Reading the interface between a minibinder and an N-acetyltransferase

The target is an N-acetyltransferase from Chitinophagaceae, possibly one domain of the protein: MNFEYLDTPRLRLRVHDKHTYRYAFEQLSGAELEAFFGTGDADALALERRRHEGGMETYRSTFRYFHLIEKASGHVIGSCGFHNWYPEHRRAEIGYALTQEEAKGKGLMREALTRVLQHGFEDLGLERVEALIGADNEPSLALARGAGFVPEGRLRRHWNVAGVLHDSLVFGLLKSEWEEKSRSGTTAAPNRTSKIGHP

The starting design is a 76-residue, four-helix minibinder: MTFREISDELIARLSPEARALTRRTRDALLAEFDGDVDAILAFLRRLKREAGFYYNRPLFADVLIAAIRRYRRERR

Co-folded model of the target and the binder:
Amino acid sequence: MNFEYLDTPRLRLRVHDKHTYRYAFEQLSGAELEAFFGTGDADALALERRRHEGGMETYRSTFRYFHLIEKASGHVIGSCGFHNWYPEHRRAEIGYALTQEEAKGKGLMREALTRVLQHGFEDLGLERVEALIGADNEPSLALARGAGFVPEGRLRRHWNVAGVLHDSLVFGLLKSEWEEKSRSGTTAAPNRTSKIGHP
Amino acid sequence: MTFREISDELIARLSPEARALTRRTRDALLAEFDGDVDAILAFLRRLKREAGFYYNRPLFADVLIAAIRRYRRERR
């Protein structure tokens, strides 16, 4: 199977959809499947299989995931991507997780998140990306704020965990906001100045 | 140190909201599993696997797992 890739300085982002997941579960087993997901945890792999077998799309929503491959090791260290992606409405929800503890604290997820957002806005035609973040999750809040996400609200009693109701904070990022932040974070180039100077 | 004492130490480092939520969730889990920290650990690991990608939510699980792991190391 040939995979599509996005690149960052330290990562290759392998693109996944229902077809690549079908390939993985139909063609891979044992160590190959473990390497594909970056985990040898049998319960984690069983969960991935259950998600795939239960369907990951609806008649109006789909997903686009990226497995983060660390270039230095060749290993999958986590994932980032879009779920609840409604192409008709040009919006998606973003999620992310590292599977390797040693990958934390190195800015790798921020690097991946930046590239995935670029792909969403530039290649997938998104106008809006949203994130729902547990109100207690300071690391994830820091990632979202650093990427330029704007707080939009609080969903009270949004998640039930063992009988304890948790709030979620709602963040949104618009394409125009992403474009503005990307320009300010990019070394000034003649094209940016030319754009302003032409009538 | 007891599991409650260890977890209180780790919880105290969190923001006020995260602290209160994590404490309430810990106490609910202790009640649900009759104080069995090994059962709680298994539950938290399962929760992280199932909620991990939609993820942005379970920081309390990371804190409580860390507390249980420290508790178990100190009892070896």
């Amino acid at each position: 199977m040939n995979f599509e890739y996005l690149d960052t300085p330290r990562l290759r982002l392998r693109v996944h959809d229902k077809h690549t997941y079908r390939y993985a579960f139909e063609q891979l087993s044992g160590a190959e499947l473990e390497a594909f997901f970056g985990t040898g945890d049998a319960d984690a792999l069983a969960l991935e299989r259950r998600r795939h077998e239960g369907g990951m799309e609806t008649y109006r929503s789909t997903f686009r995931y990226f497995h983060l491959i660390e270039k230095a090791s060749g290993h999958v260290i986590g994932s980032c991507g879009f779920h609840n992606w409604y192409p008709e409405h040009r919006r998606a929800e973003i999620g992310y997780a590292l599977t390797q503890e040693e990958a934390k604290g190195k800015g790798l997820m921020r690097e991946a998140l930046t590239r995935v957002l670029q792909h969403g806005f530039e290649d997938l035609g998104l106008e809006r990306v949203e994130a729902l973040i547990g109100a207690d999750n300071e690391p994830s809040l820091a990632l979202a704020r650093g990427a330029g996400f704007v707080p939009e609200g609080r969903l009270r009693r949004h998640w039930n965990v063992a009988g304890v109701l948790h709030d979620s904070l709602v963040f949104g990022l618009l394409k125009s906001e992403w474009e503005e932040k990307s320009r300010s974070g990019t070394t000034a180039a003649p094209n940016r100045t030319s754009k302003i100077g032409h009538p | 140190m007891t599991f409650r004492e260890i977890s209180d130490e780790l919880i105290a480092r969190l923001s006020p909201e995260a602290r209160a939520l994590t404490r309430r969730t810990r106490d609910a889990l202790l009640a649900e599993f009759d104080g069995d920290v090994d059962a709680i650990l298994a539950f938290l690991r399962r929760l992280k696997r199932e909620a991990g990608f939609y993820y942005n939510r379970p920081l309390f699980a990371d804190v409580l797992i860390a507390a249980i792991r420290r508790y178990r190391r100190e009892r070896r």

The site spans target strands bearing His83, Tyr96, Ile133, Val161 and His166, a loop with Asp136 and Asn137, and helices with Asp43, Arg51 and Glu138. All structures and changes in binding here come from prediction, not measurement. Each mutant alters the binder and is compared with the current lead, initially the starting design.

What does Glu50Ile/Tyr55Ser do? Glu50 in helix 3 rests against target Leu47 and hydrogen-bonds through its backbone to target Arg51, while loop residue Tyr55 grazes target Tyr96.

Result: Predicted affinity holds about level, and the lead stays. Ile50 makes no steady contact and Ser55 remains marginal. Salt bridges to target Arg154 and Asp43 disappear, perhaps offset by new packing on target Ala162 and Trp159.

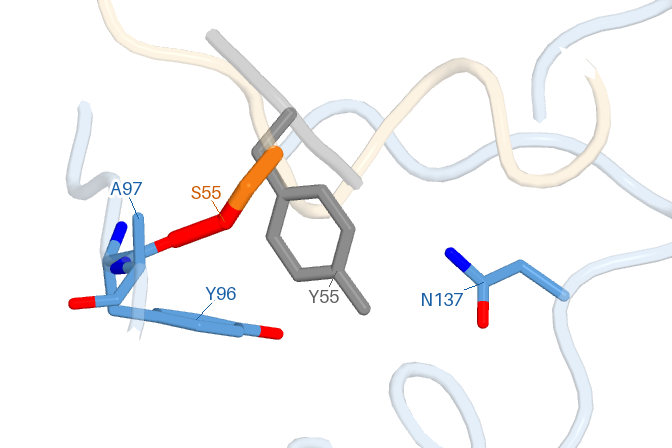
Tyr55Ser, with the old side chain gray, the new one orange, and target Tyr96, Ala97 and Asn137 blue. These views use one predicted model apiece and draw its polar contacts as dashes; some don't hold up in repeat predictions, and the text doesn't count them.

How does Arg49Lys/Glu50Met/Ala51Thr fare? In helix 3, Arg49 forms salt bridges with target Asp41 and Asp43, Glu50 meets target Leu47 and Arg51, and Ala51 touches target Trp159.

Result: The lead stands, with predicted affinity little changed. Lys49 trades the salt bridges for contacts with target Leu47 and Arg51, which Met50 gives up, and Thr51 still touches target Trp159. Those bridges seem dispensable in this combination.

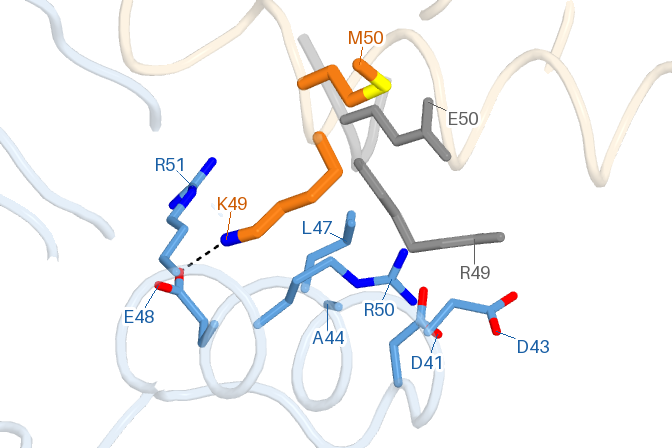
Arg49Lys/Glu50Met beside target Asp41, Asp43, Ala44, Leu47 and Arg51.

What follows from Ala28Gly/Phe60Leu? Ala28 in helix 2 brushes target Ala162 and Val164, and Phe60 in helix 4 lies against target Val161 and His166.

Result: Predicted affinity falls sharply, and the mutant is dropped. No reliable bound structure emerges. Glycine may loosen the helix, and leucine may fill the ring's space poorly, but the effects cannot be separated.

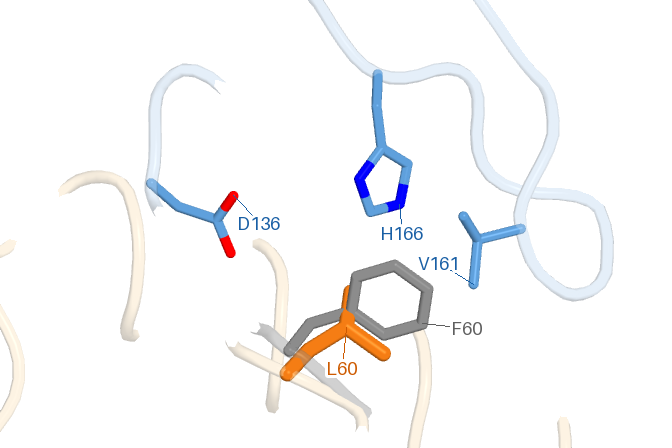
Phe60Leu with target Asp136, Val161 and His166.

What about Leu21Met/Ala28Ile, both in helix 2? Leu21 sits against target Asp136 and His166, while Ala28 just reaches target Ala162 and Val164.

Result: The lead is kept because predicted affinity falls. The mutant cannot be placed with confidence, so contacts offer no explanation.

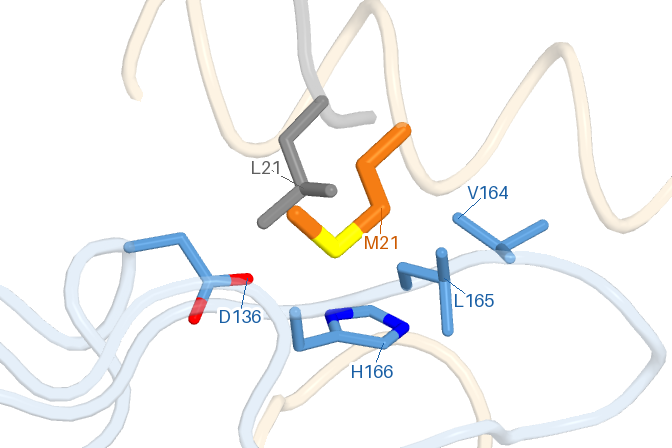
Leu21Met near target Asp136, Val164, Leu165 and His166.

How does Leu21Met/Tyr55Gln/Leu59Gly compare? Leu21 contacts target Asp136 and His166, Tyr55 skims target Tyr96, and Leu59 in helix 4 covers target Asp136, Asn137 and Pro139.

Result: Predicted affinity rises, and this mutant becomes the current lead. Met21 keeps both partners, Gln55 lightly touches target Tyr96 and Asn137, and the Gly59 backbone hydrogen-bonds to target Asp136. Shedding bulk may let the binder settle against this target loop, though no substitution earns the credit alone. Since methionine is tolerated here, Ile28 is the likelier cause of the preceding fall.

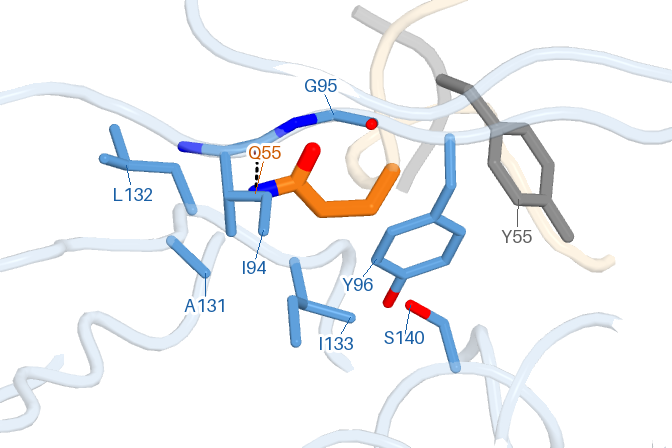
Tyr55Gln among target Gly95, Tyr96, Leu132, Ile133 and Ser140.

What is the effect of Gln55Met/Asn56Thr/Phe60His? In the binder loop, Gln55 grazes target Tyr96 and Asn137, and Asn56 leans on target Ile133. Phe60 contacts target Val161 and His166, its backbone bonding to target Asp136.

Result: Predicted affinity falls, so none is kept. Met55 nestles among target residues including Tyr96 and Ile133, and Thr56 pairs backbones with target Leu132. His60 adds a hydrogen bond to target Asp136 but leaves target His166. Losing the phenyl ring's packing may outweigh the added contacts.

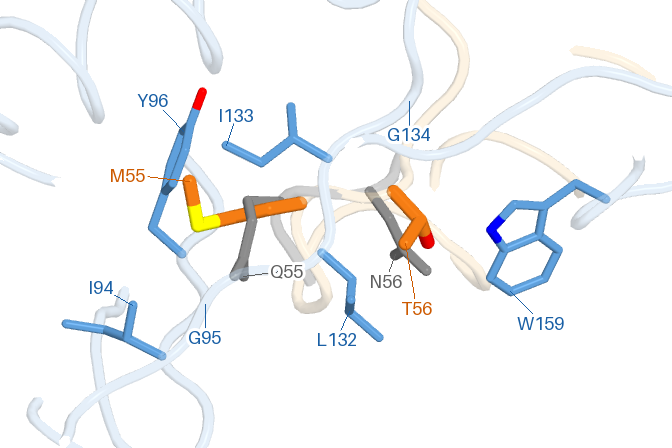
Gln55Met/Asn56Thr with target Tyr96, Leu132, Ile133 and Trp159.

Where does Leu14Gln/Glu50Arg/Tyr54Arg land? Loop residue Leu14 barely reaches target Glu138, Glu50 meets target Leu47 and Arg51, and loop residue Tyr54 rests on target His83.

Result: There is no clear change in predicted affinity, and the lead remains. Each new residue keeps its predecessor's contacts. Even reversing the charge at position 50 is tolerated, plausibly because its hydrogen bond uses the backbone.

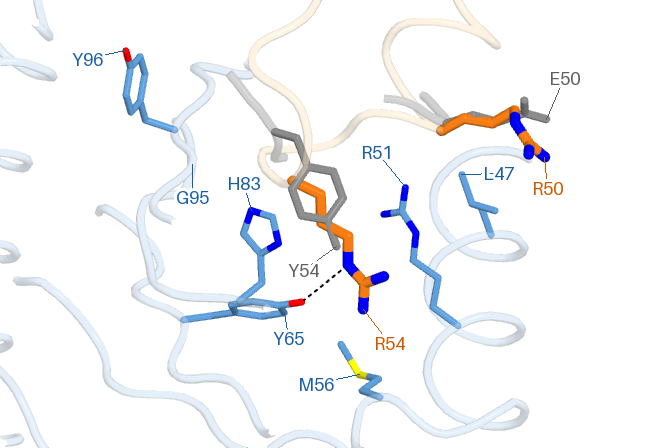
Glu50Arg/Tyr54Arg near target Leu47, Arg51, Tyr65 and His83.

What happens with Ser15Asp/Phe43Leu? Loop residue Ser15 hydrogen-bonds to target Glu138 through both backbone and side chain, and Phe43 in helix 3 presses on target Val161.

Result: Predicted affinity falls steeply, and both are discarded. The bound arrangement is too uncertain to read. Aspartate could repel target Glu138, and leucine could weaken the hydrophobic cover over target Val161.

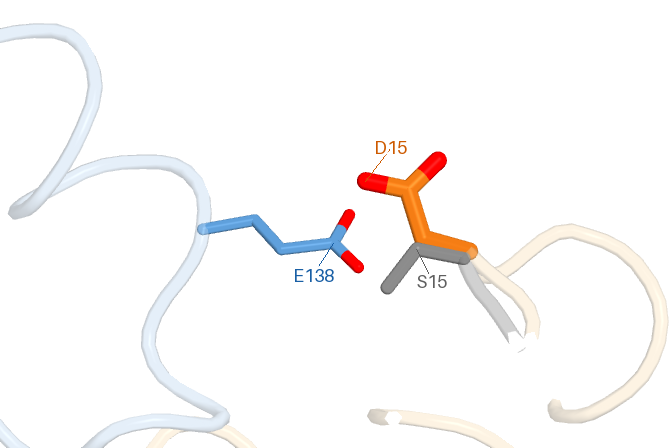
Ser15Asp beside target Glu138, with the mutant laid onto the lead's pose.

How does Ser15Pro/Gln55Ser turn out? Ser15 hydrogen-bonds to target Glu138, and Gln55 lies at the edge of target Tyr96 and Asn137.

Result: The lead is unchanged, as predicted affinity falls. Ser55 gains hydrogen bonds to target Ile94 and Asn137, but Pro15 merely rests against target Glu138, and salt bridges to target Arg154 and Lys104 vanish. Proline has neither a hydroxyl nor a backbone NH to offer a carboxylate, which may contribute.

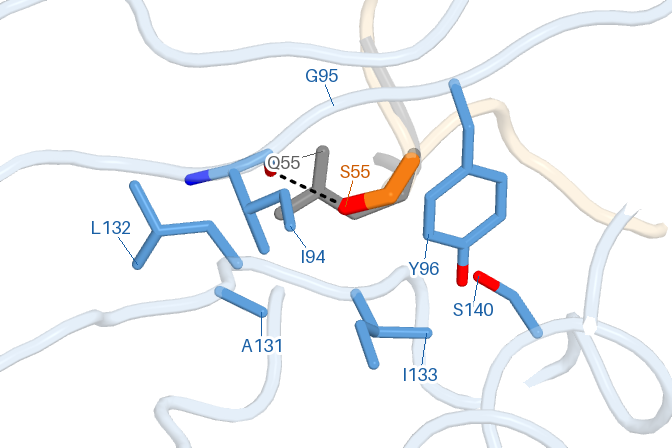
Gln55Ser among target Ile94, Tyr96, Ile133 and Ser140.

What comes of Lys48Asn/Phe60Gln? Lys48 in helix 3 sits near the likewise positive target Lys104, and Phe60 engages target Val161, His166 and Asp136.

Result: Predicted affinity falls, and the pair is set aside. Asn48 has no steady partner. Gln60 hydrogen-bonds to target His166 but loses target Val161, and binder Met21 and Arg49 also shed contacts. A polar side chain seems a poor replacement for the ring, whatever is gained by removing the like charge.

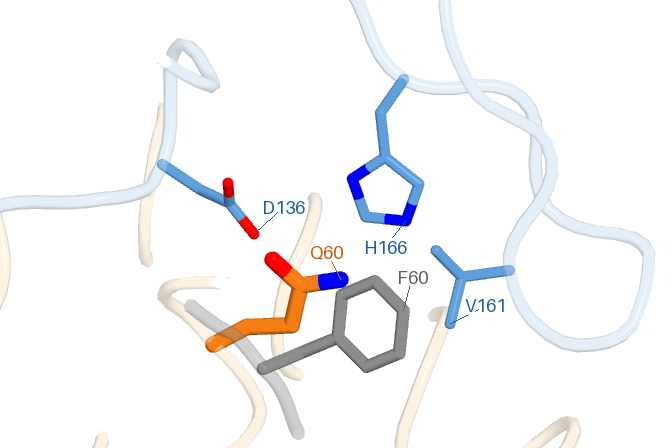
Phe60Gln with target Asp136, Val161 and His166.

What does Ala18Pro/Leu47Ile change? Ala18 in helix 2 touches target Asp136 and Glu138, and the binder's Leu47 in helix 3 lies against target Val161.

Result: With this pair predicted affinity falls, leaving the lead in place. Pro18 retains only target Asp136, and Ile47 scarcely reaches target Val161. Proline and a beta-branched residue may disturb helix packing by more than new hydrogen bonds from binder Gln55 can repay.

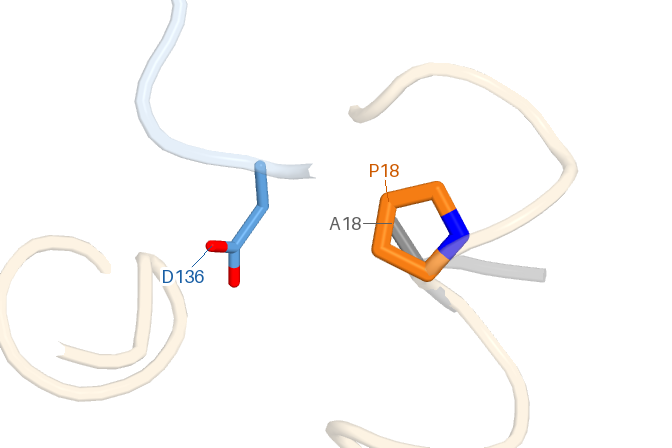
Ala18Pro beside target Asp136, with the old binder laid onto the new pose.

How does Ser15Gly/Pro58Lys fare? Both sit in loops, Ser15 hydrogen-bonded to target Glu138 and Pro58 grazing target Asp136.

Result: Predicted affinity rises, making this the current lead. Gly15 only brushes target Glu138, as Lys58 does target Tyr96 and Ala97. Binder Gln55, however, now hydrogen-bonds to the backbones of target Tyr96 and Gly134, and binder Phe53 shifts from target Cys80 and Gly81 to Tyr96. Removing proline may free the loop to fit the strands, though neither substitution is tested alone.

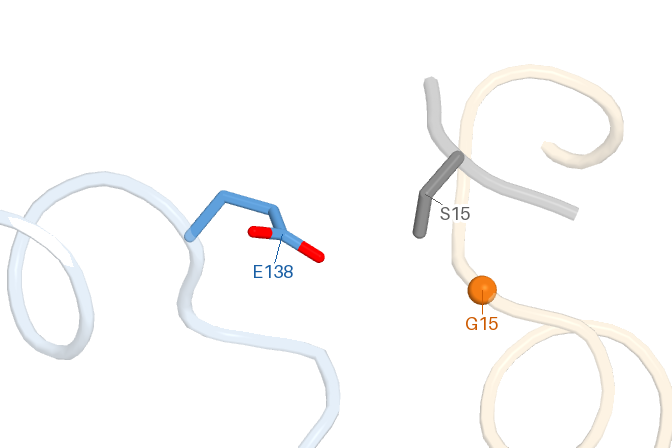
Ser15Gly beside target Glu138.

What follows from Glu17Met/Tyr54Phe? Glu17 in helix 2 forms a salt bridge with target Arg154, and Tyr54 both touches and hydrogen-bonds to target His83.

Result: A large fall in predicted affinity rules the mutant out, and no trustworthy complex is obtained. Removing both polar groups together may be the cause. Earlier mutants tolerate losing this salt bridge or placing arginine at 54, so neither substitution is clearly to blame.

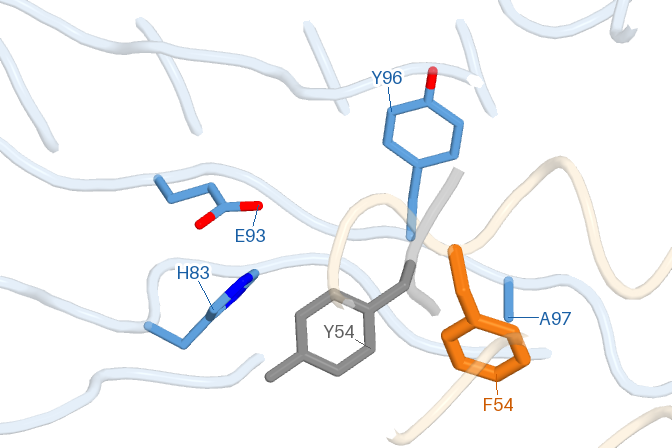
Tyr54Phe near target His83, Glu93, Tyr96 and Ala97.

What is the effect of Ile6Val/Leu10Ala? Both residues lie in helix 1 and have no steady contact with the target.

Result: Predicted affinity rises, and both join the current lead. Val6 and Ala10 also stay clear of the target, so contacts do not explain the gain. Smaller side chains might adjust how the binder's helices fit together.

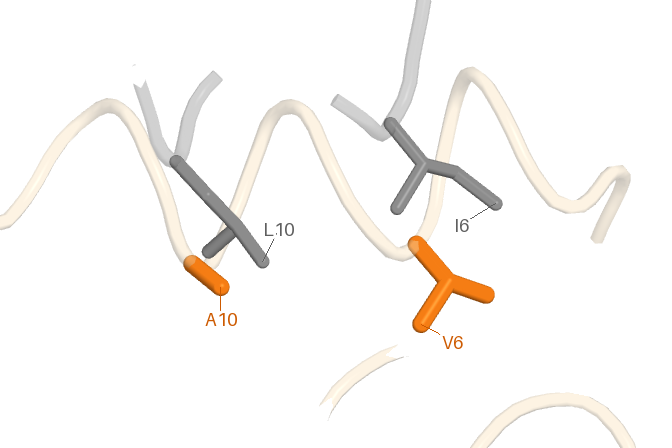
Ile6Val/Leu10Ala, with no target residue close enough to draw.

How does Phe60Val/Arg69His compare? In helix 4, Phe60 meets target Val161, His166 and Asp136, while Arg69 skims target Glu101.

Result: Predicted affinity falls a long way, and the lead stays. Val60 keeps the same partners and His69 has no steady one. Binder Asn56 gains contacts, but Gly15 and Ala18 let go of target Glu138, and Met21 of target Asp136. Valine may be too small to hold the surrounding interface in position.

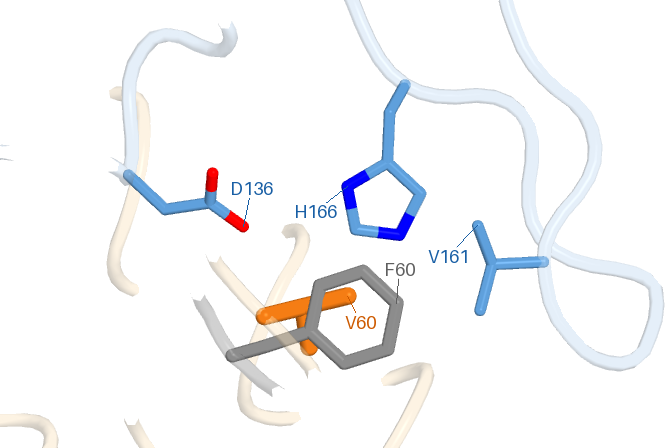
Phe60Val with target Asp136, Val161 and His166.

What happens with Ala28Ile/Arg49His? Ala28 brushes target Ala162 and Val164. Arg49 pairs with target Asp41 and Asp43 and also contacts target Ala44 and Arg51.

Result: Neither is kept, since predicted affinity falls heavily. His49 hydrogen-bonds to target Asp41 but forms no salt bridge. Ile28 presses on target Val164, while binder Phe43 loses target Val161. Bulk at 28 may displace nearby packing, and losing the positive charge at 49, which lysine preserves, may add to the cost.

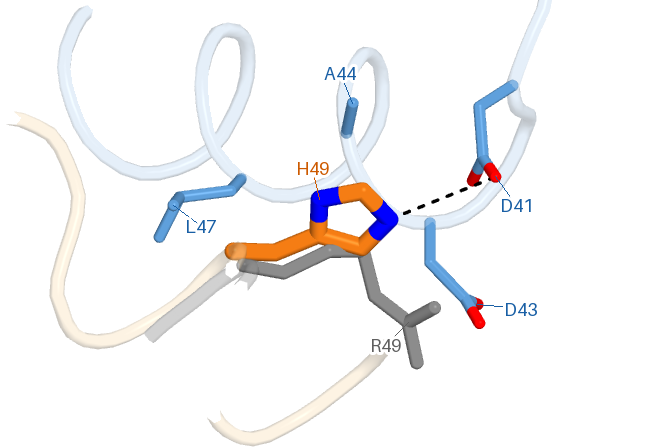
Arg49His beside target Asp41, Asp43, Ala44 and Leu47.

The best design overall carries Ile6Val/Leu10Ala/Ser15Gly/Leu21Met/Tyr55Gln/Pro58Lys/Leu59Gly. Its predicted affinity is far above that of the start, and its interface is modelled with confidence.

Its sequence is: MTFREVSDEAIARLGPEARAMTRRTRDALLAEFDGDVDAILAFLRRLKREAGFYQNRKGFADVLIAAIRRYRRERR

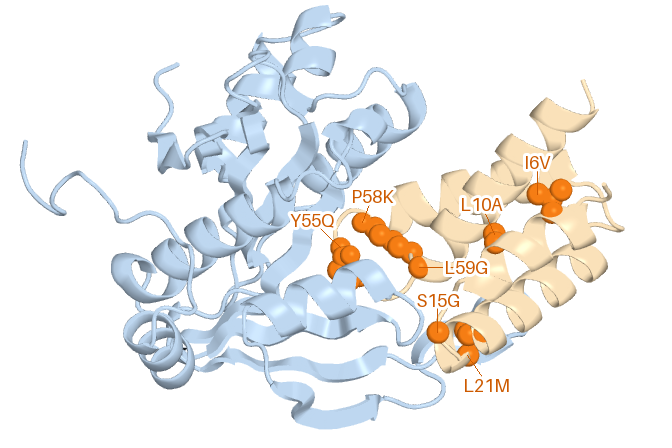
The whole final complex, with the target pale blue, the binder pale orange, and side chains that differ from the start as orange spheres.

For this target, the predictions favor hydrophobic cover over target Val161 and His166, supplied by binder Phe43, Phe60 and Met21. Along the target strands they favor a loop with Phe53 against target Tyr96, Tyr54 against target His83, and Gln55 hydrogen-bonding to the target backbone, accompanied by Lys58 and Gly59. Small binder residues, Gly15 and Ala18, suit the acidic patch at target Asp136 and Glu138. Complementary charges complete the interface, with binder Arg49 facing target Asp41 and Asp43, and binder Glu17 facing target Arg154. Binder position 50 is permissive, and smaller residues at 6 and 10 appear to help indirectly.

Because the substitutions come in groups, the cautions are inferences. The predictions disfavor every mutant that replaces Phe60 or Ala28, along with those carrying aspartate at 15, proline at 15 or 18, leucine at 43, isoleucine at 47, histidine at 49, or nonpolar residues at both 17 and 54.